The target is the toxin HicA from Thermodesulfobacteriota.

Target sequence: MTTYDKRLERIKRNPKDVKFTDLVSILLHYGFVEVRSKGSHRIFKHPSWNGILTLQEIRGKAKPYQVRQAIKAIEEVKHENE

Starting antibody Fv, numbered sequentially along each chain: VH: QVQLVQSGAEVKKPGSSVKVSCKASGYTFTRGYIHWVRQAPGQGLEWIGYIRPRNDNTEYNQKFKDKATITADESTNTAYMELSSLRSEDTAVYYCARWTYNVAYWGQGTLVTVSS VL: DIQMTQSPSTLSASVGDRVTITCSASSSDWGVHWYQQKPGKAPKLLIYTNSFLASGVPARFSGSGSGTEFTLTISSLQPDDFATYYCHQYDQNSATFGQGTKVEVK

All structures and binding effects described here were inferred by computation, and none was observed experimentally.

## Candidate 1: heavy-chain R52K

Heavy-chain R52, in CDR-H2, formed a salt bridge with target E80. With lysine in its place, predicted binding was unchanged, and the baseline (the best design so far) stayed. K52 made no lasting contact, but heavy-chain R54 also paired with E80 and may have made that bridge dispensable.

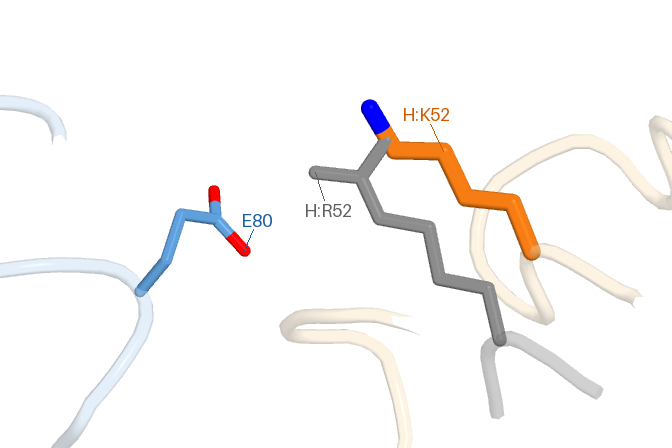
Heavy-chain R52K beside target E80, with the old side chain gray, the new one orange and target residues blue. Throughout, dashed lines are the polar contacts of just the one model drawn; the text follows the consensus of the predictions, so the two can differ.

## Candidate 2: heavy-chain Y101M, light-chain Y48F

Heavy-chain Y101, in CDR-H3, lay against target Y30, V77 and N81, while light-chain framework residue Y48 hydrogen-bonded to target H29. Together the mutations were predicted to impair binding severely and were dropped. No reliable binding geometry emerged. Losing either the broad ring at 101 or the hydroxyl at 48 could have been responsible.

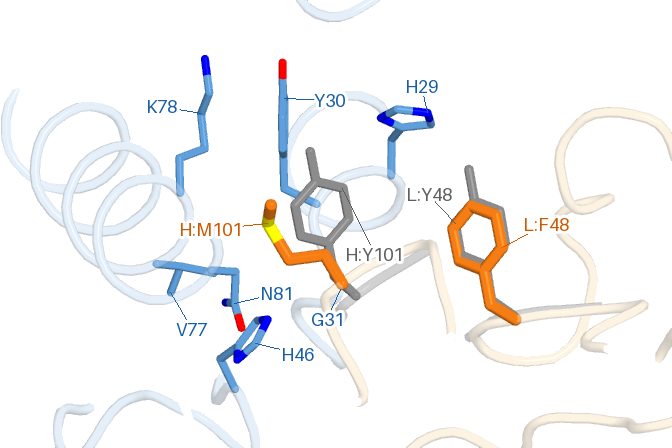
Heavy-chain Y101M and light-chain Y48F, with target H29, Y30, V77 and N81.

## Candidate 3: light-chain N50Y

Light-chain N50, in CDR-L2, had no persistent contact with the target. Tyrosine greatly improved predicted binding, and this became the baseline. Y50 rested on target L28 and V33, and neighboring light-chain T49 shifted from target G31 to L28. The ring probably covered a hydrophobic patch between helix and strand that the small, polar asparagine had left unused.

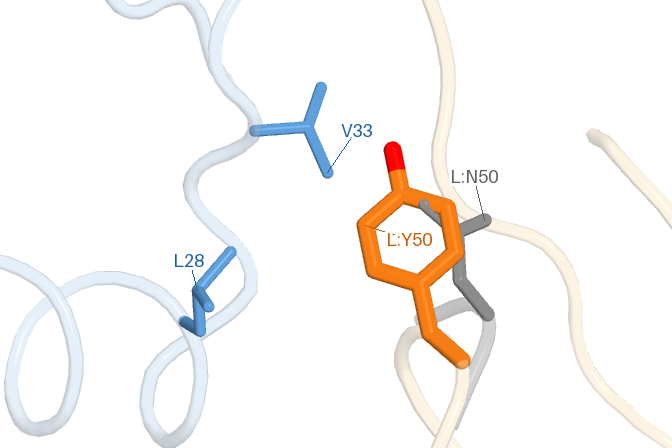
Light-chain N50Y with target L28 and V33.

## Candidate 4: heavy-chain Y27W

Heavy-chain Y27, in CDR-H1, did not consistently reach the target. The modelled interaction was about as strong with tryptophan, so the baseline stood. W27 only brushed target E82, apparently too little to matter.

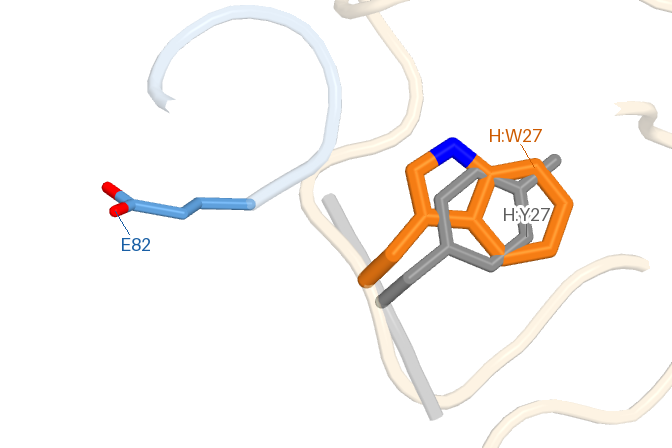
Heavy-chain Y27W near target E82.

## Candidate 5: light-chain T49L and D91M

Light-chain T49 touched target L28 and hydrogen-bonded to its backbone, while light-chain D91, in CDR-L3, grazed target P47. The pair was predicted to destabilize the complex greatly and was discarded. The binder could not be placed with confidence. Leucine lacks threonine's hydroxyl and may have crowded the target helix, though methionine could also have contributed.

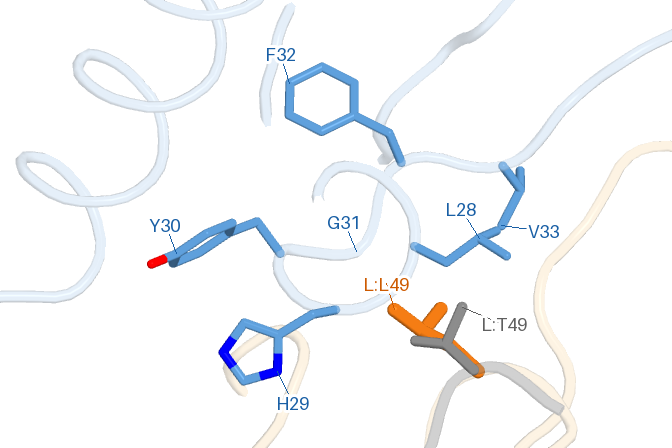
Light-chain T49L overlaid on the baseline pose, with target L28 through V33.

## Candidate 6: light-chain S28E and G31S

In CDR-L1, light-chain S28 and G31 made glancing contact with target E34 and V33, respectively. Predicted binding fell sharply with these mutations, and neither was kept. The model gave no trustworthy pose. Glutamate might have been repelled by target E34, or the loop might have needed glycine's small size and flexibility.

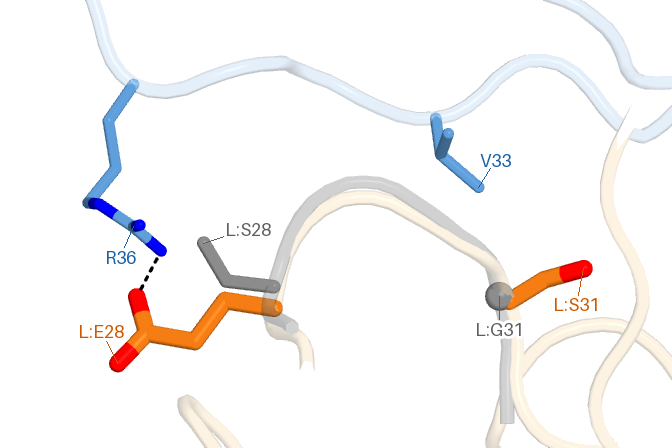
Light-chain S28E and G31S with target V33 and R36.

## Candidate 7: heavy-chain G32N, light-chain Y50W

Heavy-chain G32 hydrogen-bonded through its backbone to target E80, and light-chain Y50 covered target L28 and V33. The modelled interaction got much weaker, leaving the baseline in place.

Heavy-chain N32 merely skimmed target E80 and E82, and light-chain W50 retained V33 but lost L28. The heavy-chain R52 salt bridge and R31's hydrogen bond to the target H79 backbone also disappeared. New hydrogen bonds from heavy-chain T100 and N102 to target N81 evidently did not compensate. Extra bulk at either site may have displaced the binder.

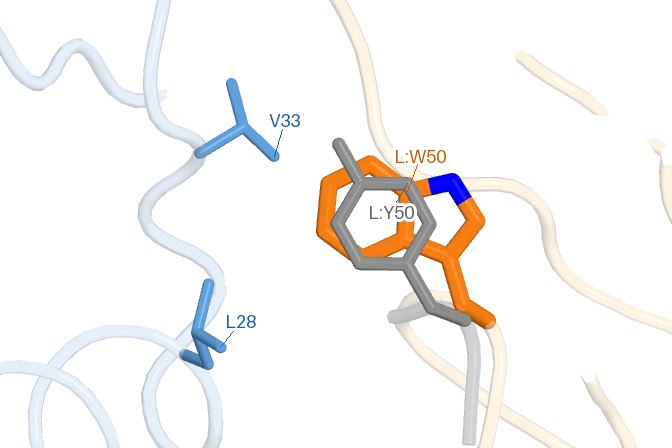
Light-chain Y50W with target L28 and V33.

## Candidate 8: heavy-chain Y33N, light-chain Y50I

Heavy-chain Y33 lightly touched target S48, while light-chain Y50 sat over target L28 and V33. This candidate was predicted to impair binding and was set aside. Neither new residue held a contact, light-chain T49 slid back to target G31, and light-chain F52 lost target Y4. Isoleucine may have been too short to span the patch, although the heavy-chain mutation could share the blame.

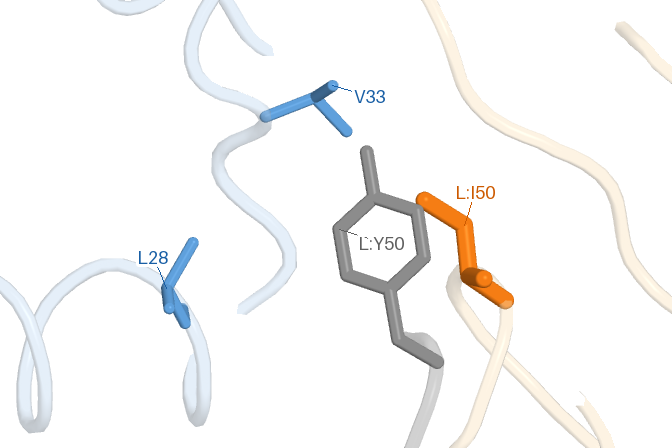
Light-chain Y50I with target L28 and V33.

## Candidate 9: light-chain Q92R

Light-chain Q92, in CDR-L3, contacted target P47 and hydrogen-bonded to the backbone of target H46 and W49. Arginine left predicted binding essentially unchanged and was not adopted. It preserved the P47 and W49 interactions and traded the H46 bond for contact with target N50. Either long hydrogen-bond donor seemed to suit this loop.

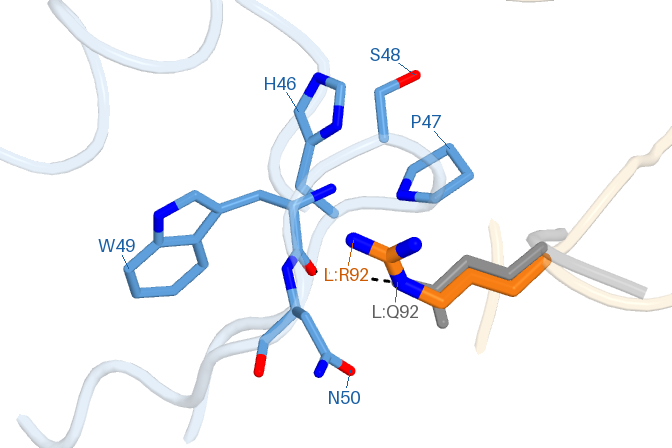
Light-chain Q92R beside the target loop from H46 to N50.

## Candidate 10: heavy-chain Y27W, light-chain D91S

Heavy-chain Y27 had no stable target contact, and light-chain D91 only just reached target P47. The combination was predicted to stabilize the complex, and both mutations entered the baseline.

W27 remained off the target and S91 still grazed P47, so the contacts did not explain the gain. Because Y27W alone had been neutral, D91S or the pairing was the likelier source. Removing a charge at the interface edge may have lowered the cost of shedding water.

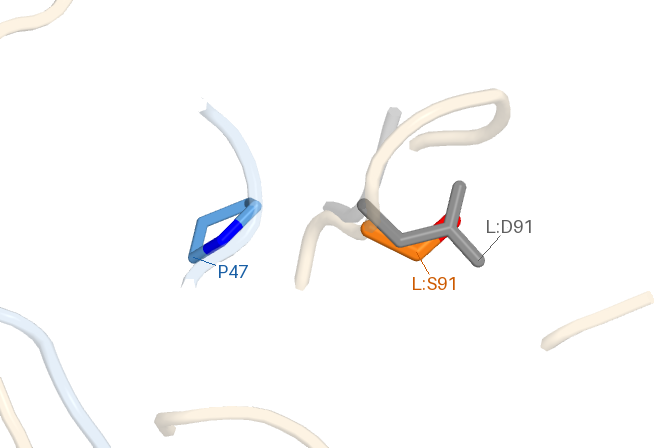
Light-chain D91S near target P47.

## Candidate 11: light-chain Y48G and Y50W

Light-chain Y48 leaned against and hydrogen-bonded to target H29, and light-chain Y50 contacted target L28 and V33. Predicted binding was greatly reduced, so both tyrosines stayed. No dependable pose was found. Glycine removed the entire side chain facing H29, and tryptophan may have fitted poorly nearby, but their effects could not be separated.

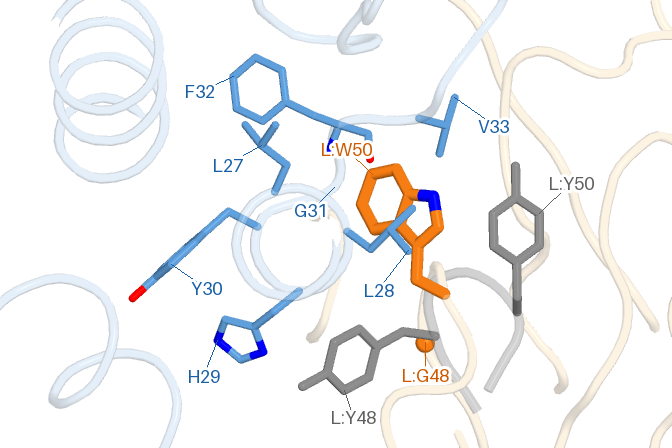
Light-chain Y48G and Y50W overlaid on the baseline pose, with target L27 through V33.

## Candidate 12: light-chain F52Y

Light-chain F52, in CDR-L2, nestled against target Y4, L28 and H29. Adding a hydroxyl made the modelled interaction much weaker, and phenylalanine was retained. Y52 touched the same residues, but light-chain T49 lost its hold on target L28, and heavy-chain Y101 lost target K78. The hydroxyl may have lacked room or a polar partner, nudging the binder out of position.

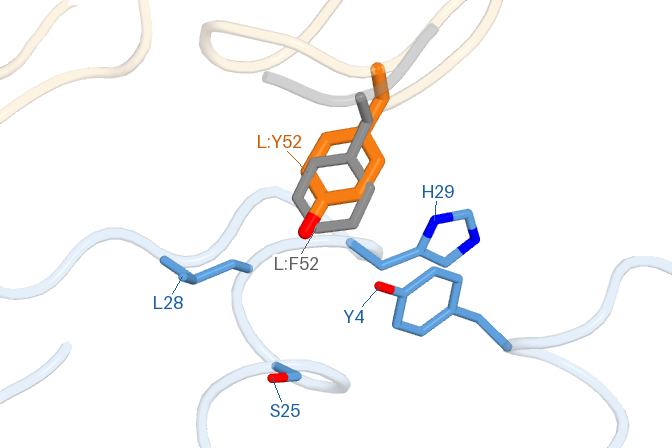
Light-chain F52Y with target Y4, S25, L28 and H29.

## Candidate 13: light-chain F52V

Valine next replaced the same light-chain F52 ring that met target Y4, L28 and H29. This was predicted to destabilize the complex strongly, and the baseline held. V52 scarcely reached L28 and missed the other two, while light-chain T49 lost its hydrogen bond. Taken with F52Y, this suggested a site that needed a large, wholly nonpolar side chain.

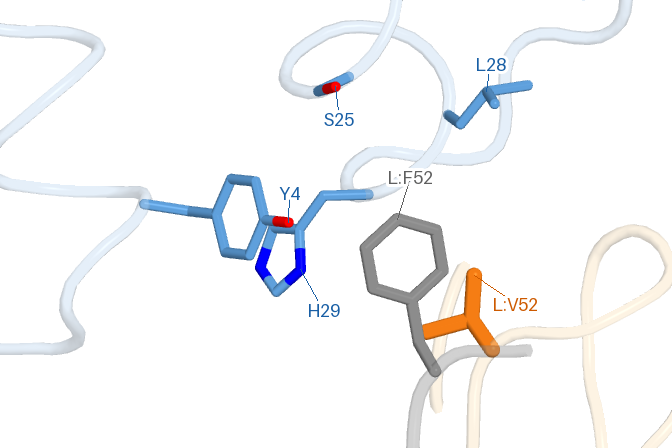
Light-chain F52V with target Y4, S25, L28 and H29.

## Candidate 14: light-chain Y90D

Light-chain Y90, in CDR-L3, rested against target P47. Aspartate made little difference to predicted binding and was not carried forward. D90 still contacted P47, so the ring appeared unnecessary. Elsewhere, heavy-chain R98 gained a hydrogen bond to the target E80 backbone, perhaps offsetting heavy-chain Y101's loss of target K78.

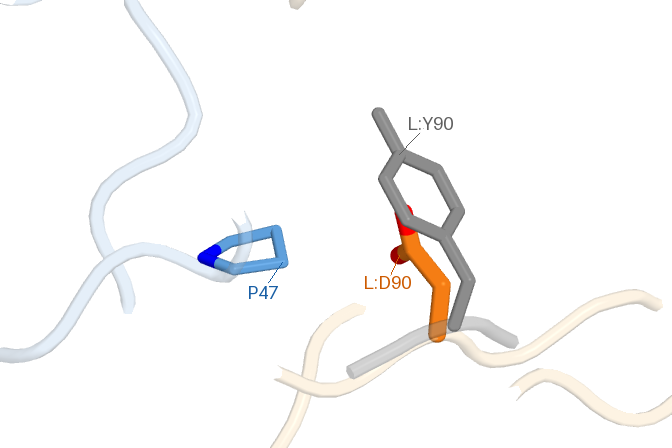
Light-chain Y90D with target P47.

## Candidate 15: heavy-chain R31N

Heavy-chain R31, in CDR-H1, lay along target H79, E80 and E82, hydrogen-bonding to H79 and to the backbone at H79 and E82. With asparagine, the modelled interaction held about steady, and the baseline remained. N31 kept the backbone bonds and the E80 contact, and heavy-chain T28 added a backbone bond to target E82. Hydrogen bonding seemed to matter more here than charge.

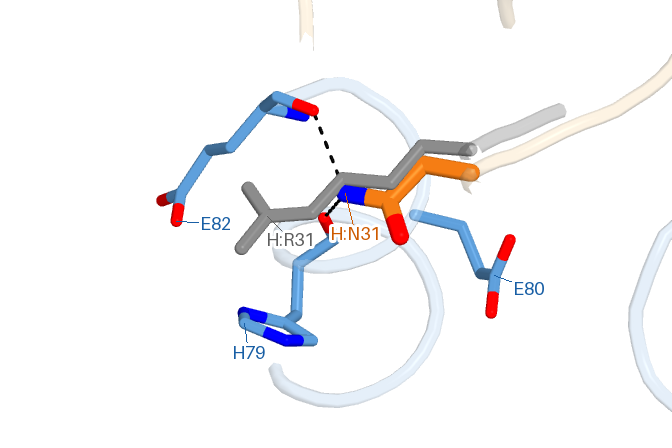
Heavy-chain R31N with target H79, E80 and E82.

## Candidate 16: light-chain Y48L and S91Y

Light-chain Y48 contacted and hydrogen-bonded to target H29, while light-chain S91 sat at the edge of target P47. The mutations were predicted to impair binding heavily and were rejected. The pose was too uncertain to assign contacts. Leucine could not supply the H29 hydrogen bond, and tyrosine may have been too bulky at 91, so either was a plausible cause.

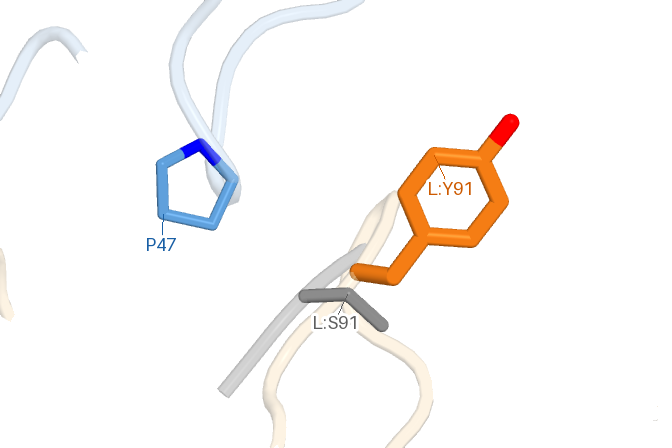
Light-chain S91Y near target P47.

## The final design

Candidate 10 was the best overall, carrying light-chain N50Y and D91S plus heavy-chain Y27W. Its interface was modelled with confidence, and predicted binding was greatly improved over the start.

Final sequence: VH: QVQLVQSGAEVKKPGSSVKVSCKASGWTFTRGYIHWVRQAPGQGLEWIGYIRPRNDNTEYNQKFKDKATITADESTNTAYMELSSLRSEDTAVYYCARWTYNVAYWGQGTLVTVSS VL: DIQMTQSPSTLSASVGDRVTITCSASSSDWGVHWYQQKPGKAPKLLIYTYSFLASGVPARFSGSGSGTEFTLTISSLQPDDFATYYCHQYSQNSATFGQGTKVEVK

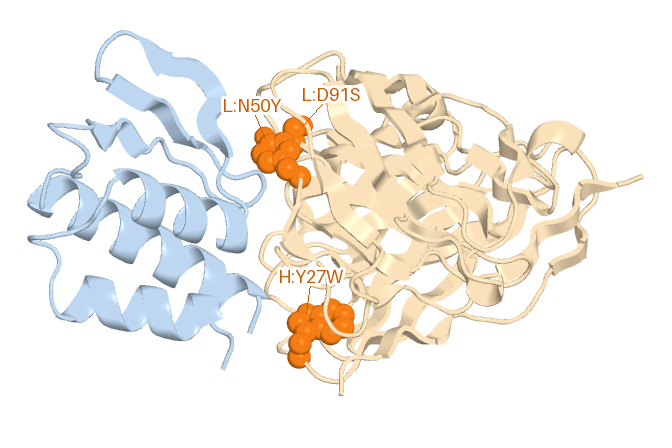
The whole final complex, with the target pale blue, the binder pale orange and side chains that differ from the start as orange spheres.

## What the predictions favored

The clearest preferences lay around target Y4, L28, H29 and V33. The predictions favored tyrosine at light-chain 50 and phenylalanine at 52, where both an added hydroxyl and a smaller side chain were costly. They also supported keeping light-chain Y48 and T49 for their hydrogen bonds, though these were only mutated in pairs.

Along the target's C-terminal helix, the favored designs kept the heavy-chain Y101 ring and a glycine at heavy-chain 32, again on paired evidence. Heavy-chain 31 accepted a charged or neutral hydrogen-bond donor, and the heavy-chain R52 salt bridge was optional with R54 present.

At the target's P47 loop, light-chain 90 tolerated aspartate and 92 took glutamine or arginine, while a small, neutral residue looked preferable at 91. With less certainty, the predictions argued against bulk at light-chain 91, tryptophan or isoleucine at light-chain 50, and combining light-chain S28E with G31S.